A phenylalanine on a loop, with a second phenylalanine, prolines and charged side chains nearby, marks this site on the target, a Streptomyces alpha-L-arabinofuranosidase B arabinose-binding domain-containing protein. Every structure and effect on binding described here comes from computation, with nothing measured at the bench.

Target sequence: MSGASSFPQDVISPRGLQCDRRREDMTRIQTFNMDQKFFVRHHNFEGEINELDFPGPIGDFDWLVHFLRVDQGSRLLAFEAKHPSGFFLRHKNFRIVLEPPDGTELFKQDHAFREVAPLAGDPRDGWHSYQAFQDKFKTRFLAHENLHLFLRDKSESGIAAGDASFRLIET

Starting 72-residue minibinder: SDGWLNDPELRKIVYAAIELYREFKRNGGKLPPLSPEEREEARKGLERILSSEKVTSPYLREMARRLLAAMQ

Predicted starting complex, target first:
């Protein structure tokens, strides 16, 4: 194995961390269930959840949250990875993946999520659910299943409301 | 930031590589079946990623190296 097997963090840390944005801009995305110990990360250009001590670059759990606009009375948000910068969470064939903008309207719609009342948990404690922007996906939310992230329909068999509830933690 | 985002040809190459890489990882580190033409096109794209001064992301460069190693 060529030494760089699973994590480029030891290559990227000097420059990315020297930008003066980390403390004011970075967010972790906590899951409601699973003892609230799991957080959203990217791995192999896909969205996953893991505990913060999961092996690999800790920076893969860090997100820059972009406020796009108010939509239908809710914040419309996008989630950019700290590293690699310029990559966003988006849904694609109902999976959540990490991709850069391709200049298309489809990407613009797929990477935008509406922050709405949580399917589980108290919004006064910061819990929310993240609905797909597109009207045709209005019943679909960011949700975890088997440690991967998907755009799941809330009416699907086997989905729990807690799987689709998250809290943004400023770091 | 990486200059490839402003280069339509290189963006297409990077997108294709990421798609291939996700499939490769989902298959336990094995390439999907590729025709000889598909394999050669992928190899050229990956080498373009590694040779371009516009692709500096360690994540993208490591991805390209792993895929090339799998192609021999």
């Amino acid at each position: 194995m060529s030494g760089a097997s699973s994590f480029p963090q030891d290559v990227i840390s000097p420059r990315g961390l020297q930008c003066d944005r980390r403390r004011e801009d970075m967010t972790r995305i906590q899951t409601f269930n699973m003892d609230q110990k799991f957080f959203v990360r990217h791995h192999n250009f896909e969205g996953e959840i893991n505990e913060l001590d999961f092996p690999g670059p800790i920076g893969d759990f860090d997100w820059l949250v972009h406020f796009l606009r108010v939509d239908q009375g809710s914040r419309l948000l996008a989630f950019e990875a700290k590293h690699p910068s310029g990559f966003f969470l988006r849904h694609k064939n109902f999976r959540i993946v990490l991709e850069p903008p391709d200049g298309t309207e489809l990407f613009k719609q797929d990477h935008a999520f509406r922050e709405v009342a949580p399917l589980a948990g108290d919004p006064r404690d910061g819990w929310h659910s993240y609905q797909a922007f597109q009207d045709k996906f209005k019943t679909r939310f960011l949700a975890h299943e088997n440690l991967h992230l998907f755009l799941r329909d809330k009416s699907e068999s086997g989905i729990a409301a807690g799987d689709a509830s998250f809290r943004l933690i400023e770091t | 930031s990486d200059g490839w985002l402003n280069d339509p040809e290189l963006r297409k190459i990077v997108y294709a590589a990421i798609e291939l890489y996700r499939e490769f990882k989902r298959n336990g580190g094995k390439l999907p079946p590729l025709s000889p033409e598909e394999r050669e096109e992928a190899r050229k794209g990956l080498e373009r990623i590694l040779s371009s001064e516009k692709v500096t992301s360690p994540y993208l460069r490591e991805m390209a190296r792993r895929l090339l190693a799998a192609m021999q």

Each candidate makes replacements in the parent, the best binder so far.

## Candidate 1

Problem: What does histidine in place of Leu60, on helix 3, do?

Solution: It is predicted to be strongly deleterious. Leucine packs against target Phe45 and Phe87, whereas the candidate cannot be placed reliably. A polar ring probably suits this hydrophobic patch poorly.

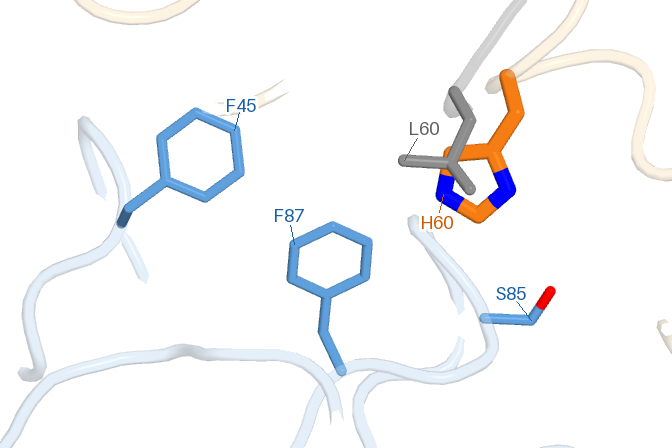
Histidine in place of Leu60 near target Phe45 and Phe87, with the old side chain gray, the new orange and target residues blue. Dashes in these pictures mark polar contacts in a single prediction; the text goes by what most predictions agree on, which may be fewer bonds.

## Candidate 2

Problem: How does the binder fare with valine in place of both Leu5 (loop) and Arg22 (helix 1)?

Solution: Predicted binding is greatly reduced, and the pose is uncertain. In the parent, Leu5 touches target Pro100, while Arg22 hydrogen-bonds to the target's Phe45 backbone and pairs with its Glu99. Valine can make neither polar interaction, though either replacement could be responsible.

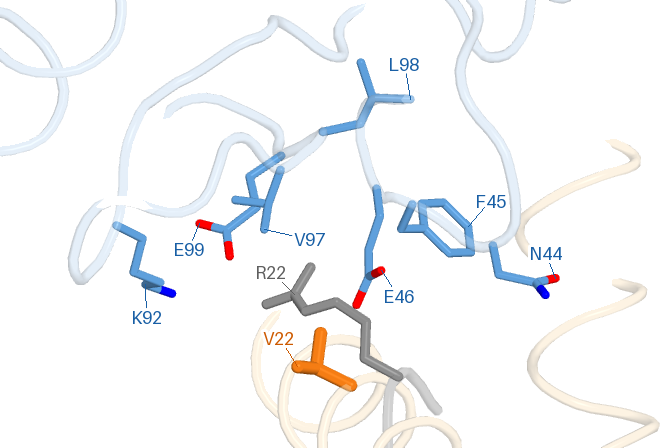
Valine in place of Arg22, near target Phe45, Glu46 and Glu99.

## Candidate 3

Problem: What follows from phenylalanine in place of Tyr59 and glutamine in place of Leu60, both on helix 3?

Solution: The pair is expected to reduce affinity sharply, and no dependable complex emerges. It removes the hydroxyl that bonds to target Asp60 and makes a hydrophobic contact residue polar; both may matter.

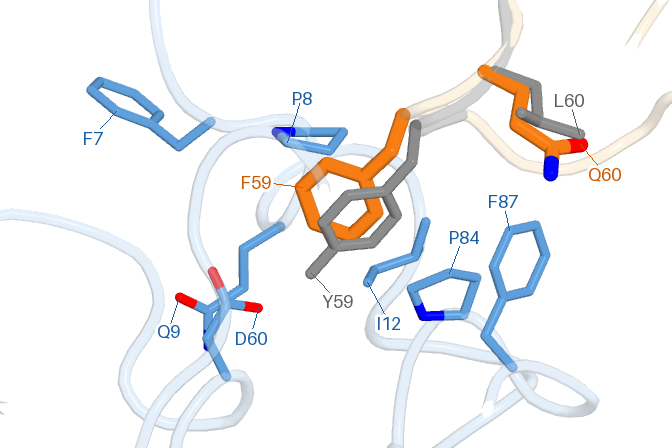
Phenylalanine in place of Tyr59 and glutamine in place of Leu60, overlaid on the parent's pose near target Asp60, Pro84 and Phe87.

## Candidate 4

Problem: On helix 1, what about phenylalanine in place of Arg11 and aspartate in place of Arg26?

Solution: This is predicted to be highly deleterious. The parent's Arg11 only grazes the target, but Arg26 forms a salt bridge with target Glu46. Aspartate might repel that glutamate, although no trustworthy pose shows it.

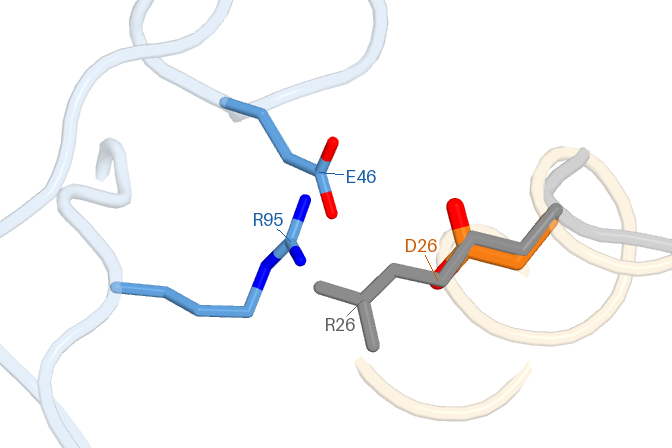
Aspartate in place of Arg26, overlaid on the parent's pose near target Glu46 and Arg95.

## Candidate 5

Problem: What happens with tyrosine in place of Lys25, on helix 1, and phenylalanine in place of Tyr59?

Solution: Predicted binding is much reduced. Lys25 originally rests against target Asn44, and the new contacts are unresolved. Added bulk there, or the missing hydroxyl at binder position 59, could explain it.

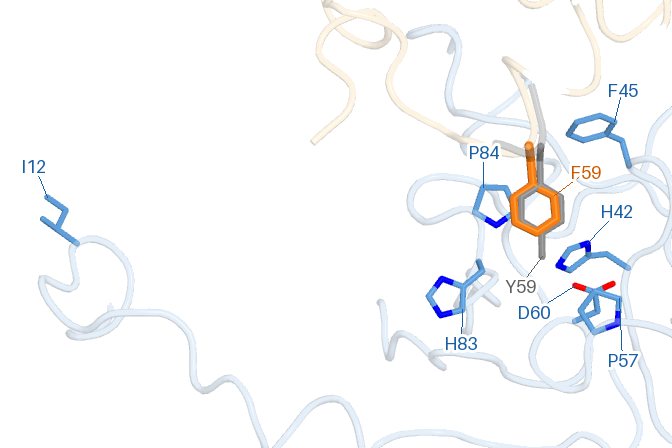
Phenylalanine in place of Tyr59, near target His42, Asp60 and His83.

## Candidate 6

Problem: How does helix 3 respond to valine in place of Met63?

Solution: The replacement is expected to reduce affinity. Methionine lies against target Phe45. Short, branched valine may not reach that ring and favors helices less, but its placement is uncertain.

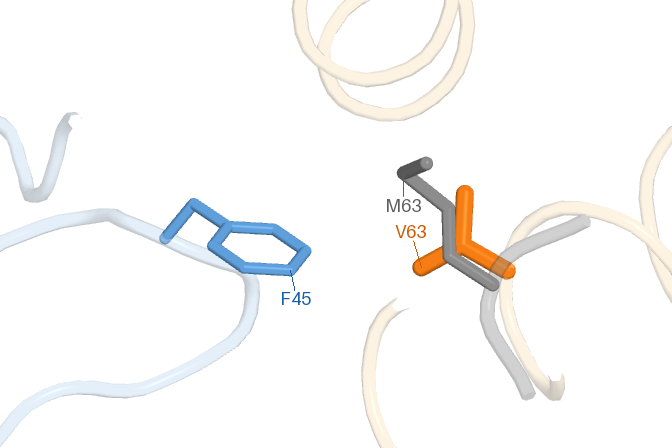
Valine in place of Met63, beside target Phe45.

## Candidate 7

Problem: What comes of lysine in place of Leu5 and glutamine in place of Tyr59?

Solution: They are predicted to be strongly deleterious, leaving no credible pose. The parent's tyrosine packs against target His42, His83 and Pro84, and its leucine against target Pro100. Flexible polar side chains plausibly substitute poorly.

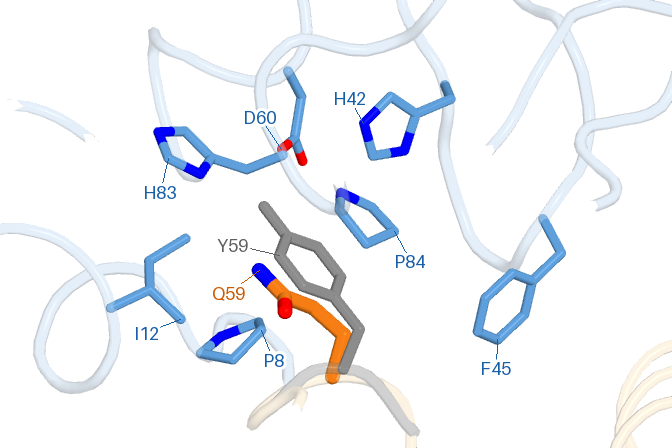
Glutamine in place of Tyr59, overlaid on the parent's pose near target His42, His83 and Pro84.

## Candidate 8

Problem: And glutamate in place of Arg11, with phenylalanine in place of Tyr59?

Solution: Predicted binding is sharply reduced. The hydrogen bond to target Asp60 becomes impossible, and glutamate may bring negative charge near target Asp102. Without a settled pose, both explanations remain inferences.

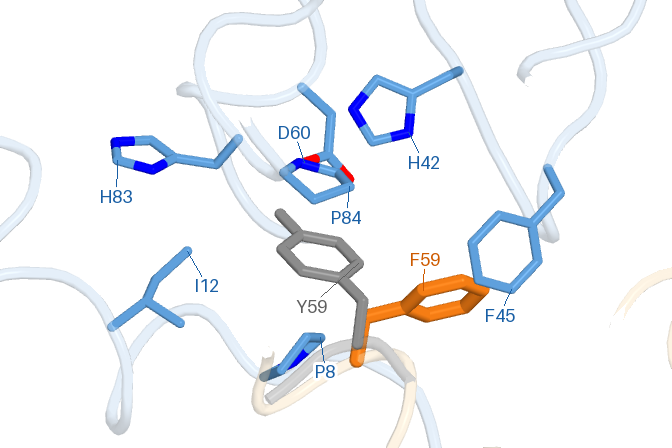
Phenylalanine in place of Tyr59, overlaid on the parent's pose near target His42, Asp60 and Pro84.

## Candidate 9

Problem: What if glutamate in place of Arg11 accompanies phenylalanine in place of Tyr15, on helix 1?

Solution: The combination is predicted to be deleterious, and its geometry is unclear. Tyr15 hydrogen-bonds to the target backbone at Pro100, Pro101 and Asp102. Phenylalanine's side chain cannot, but the charge reversal could equally be responsible.

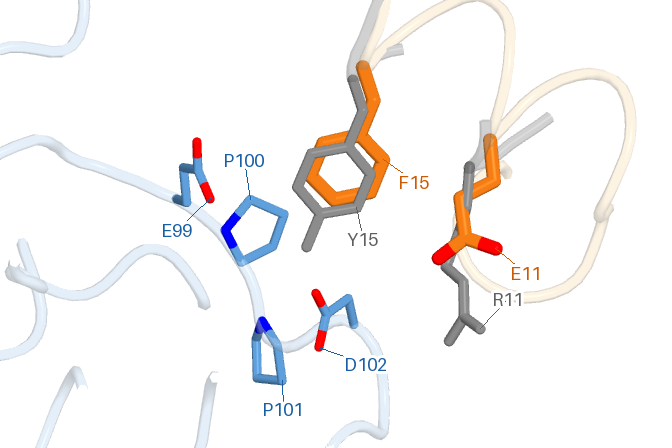
Phenylalanine in place of Tyr15 and glutamate in place of Arg11, near target Glu99 through Asp102.

## Candidate 10

Problem: What is the effect of histidine in place of Lys25 and phenylalanine in place of Leu60?

Solution: They are expected to reduce affinity greatly, and the binder finds no convincing position. A ring larger than leucine may crowd target Phe45 and Phe87, while histidine may disturb the contact with target Asn44.

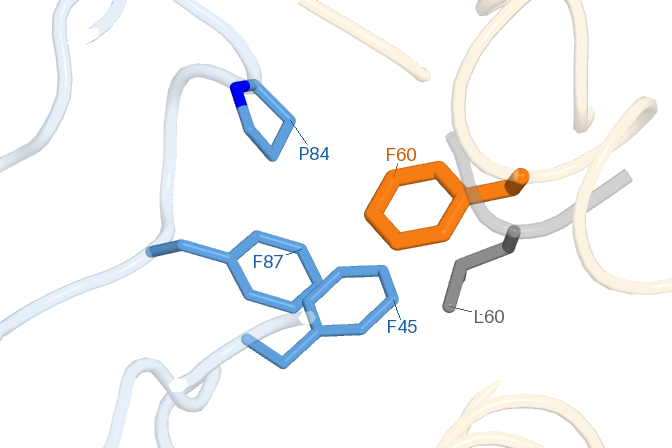
Phenylalanine in place of Leu60, near target Phe45, Pro84 and Phe87.

## Candidate 11

Problem: What does isoleucine in place of Tyr15 do?

Solution: Predicted binding is greatly improved, and this candidate becomes the parent. Isoleucine keeps the packing against target Pro100 and Asp102 but gives up the backbone hydrogen bonds and contact with target Glu99. Lost contacts alone do not explain the gain; perhaps a compact hydrophobic group fits this loop better than a long aromatic one.

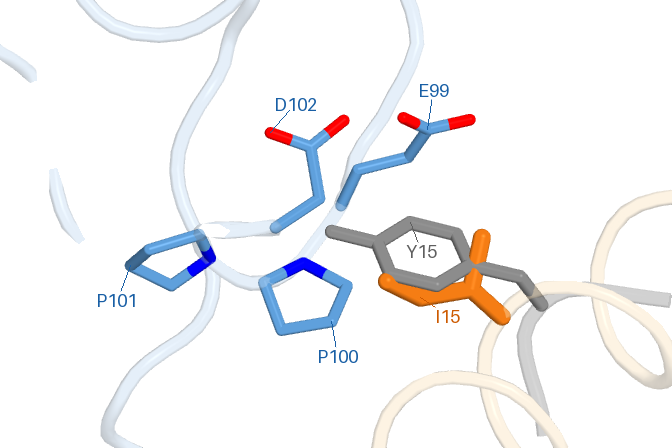
Isoleucine in place of Tyr15, near target Pro100 and Asp102.

## Candidate 12

Problem: How does helix 1 take proline in place of Ile15 and isoleucine in place of Glu19?

Solution: The pair is predicted to be deleterious. Proline makes no lasting target contact and may distort the helix, while Glu19's salt bridge with target Lys92 gives way to a glancing touch. Binder Arg22 gains packing against target Phe45 but loses its hydrogen bonds to the target backbone.

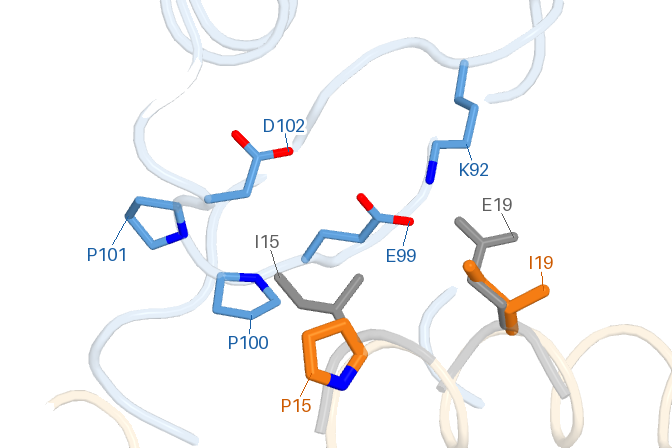
Proline in place of Ile15 and isoleucine in place of Glu19, near target Lys92, Pro100 and Asp102.

## Candidate 13

Problem: What about arginine in place of Trp4, in a loop, and glutamine in place of Arg11?

Solution: Predicted binding is severely reduced, with no reliable docking. The parent's Trp4 covers target Phe87 and Pro100, and its Arg11 now meets target Asp102. A charge on that nonpolar patch is a plausible cause, though untested alone.

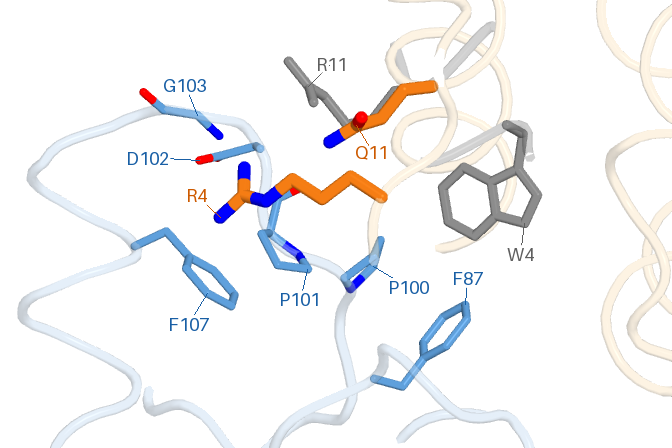
Arginine in place of Trp4 and glutamine in place of Arg11, overlaid on the parent's pose near target Phe87, Pro100 and Asp102.

## Candidate 14

Problem: What results from asparagine in place of Ile15 and tryptophan in place of Arg22?

Solution: They are expected to reduce affinity steeply, and the arrangement is unresolved. Asparagine is presumably a poorer partner for target Pro100. Tryptophan cannot supply arginine's salt bridge and probably forfeits its bonds to the target's Phe45 and Leu98 backbone.

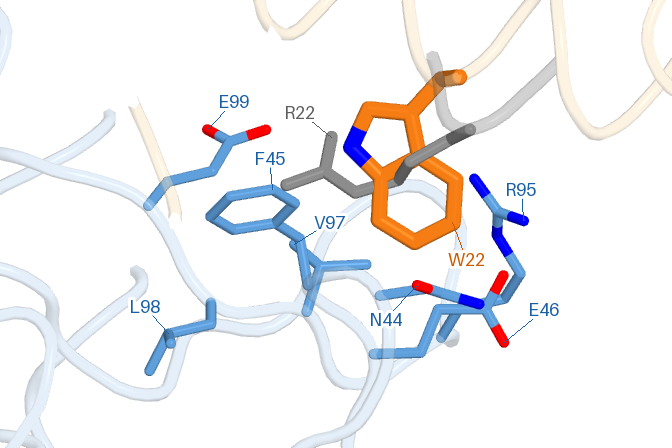
Tryptophan in place of Arg22, near target Phe45, Leu98 and Glu99.

## Candidate 15

Problem: What happens with valine in place of both Arg11 and Leu60?

Solution: This is predicted to be beneficial, and both replacements carry forward. Val11 still meets target Asp102, and Val60 retains target Phe87 but loses Phe45, which binder Tyr59 now touches. The binder's Ile15, Ile18 and Arg26 each shed some packing. Smaller side chains may let the binder settle differently, but neither valine earns separate credit.

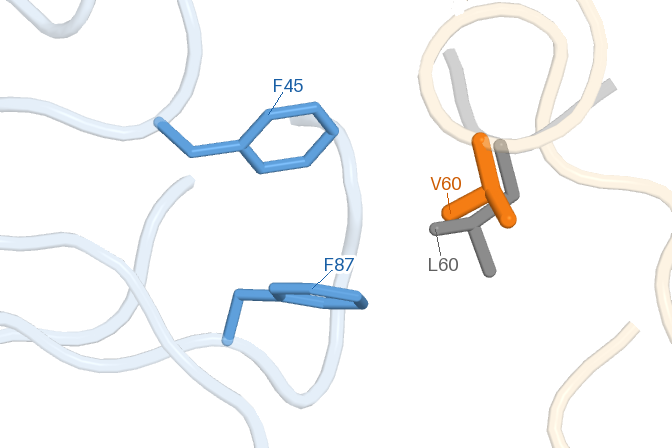
Valine in place of Leu60, near target Phe45 and Phe87.

## Candidate 16

Problem: In the loops, what follows from phenylalanine in place of Trp4 and glutamate in place of Ser57?

Solution: Together they are expected to enhance affinity, giving a new parent. Phe4 preserves aromatic packing against target Phe87 and Pro100, and Glu57 rests on target Pro84, which serine only brushes. Binder Tyr59 loses packing with target Phe45 and Asp60. Glutamate's longer reach may help, as may the smaller ring.

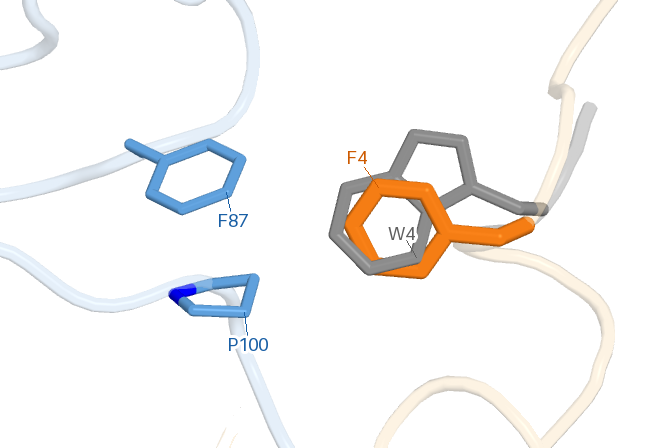
Phenylalanine in place of Trp4, near target Phe87 and Pro100.

## Candidate 17

Problem: How does methionine in place of Arg22 fare?

Solution: It is predicted to be strongly deleterious. Methionine still packs against target Glu46 and Val97, but loses the salt bridge to target Glu99 and the backbone hydrogen bonds. This suggests that arginine's charged tip matters beyond its length.

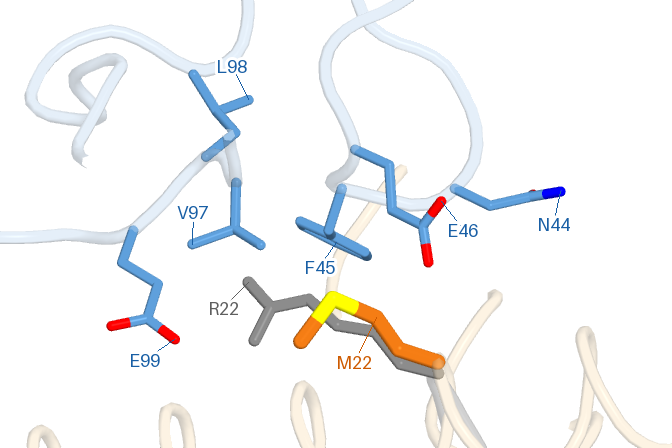
Methionine in place of Arg22, near target Glu46, Val97 and Glu99.

## What the target wants

Candidate 16 is the best overall, carrying Phe4, Val11, Ile15, Glu57 and Val60, with predicted binding greatly improved over the start.

Final sequence: SDGFLNDPELVKIVIAAIELYREFKRNGGKLPPLSPEEREEARKGLERILSSEKVTEPYVREMARRLLAAMQ

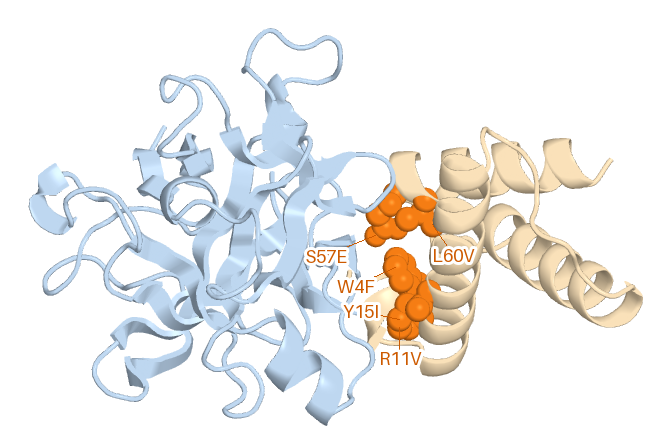
The final complex, with the target pale blue, the binder pale orange and side chains that differ from the start as orange spheres.

The predictions favor nonpolar cover for the target's rings. In the final model, binder Ile18, Tyr21, Met63 and, once again, Val60 meet target Phe45. Binder Phe4 and Val60 cover target Phe87, while binder Phe4 and Ile15 meet target Pro100. Compact, hydrophobic Ile15 is the only gain traced to a single replacement.

Around this core, the predictions favor keeping binder Arg22 for its backbone bonds and salt bridge. With evidence only from paired replacements, they also favor the binder's Glu19, Arg26, Glu57 and Tyr59, facing target Lys92, Glu46, Pro84 and Asp60 respectively. They argue against an uncharged residue at binder position 22, histidine at 60 and valine at 63, and more tentatively against other polar or bulky groups at 60, charge at 4, proline at 15 and removing the hydroxyl at 59.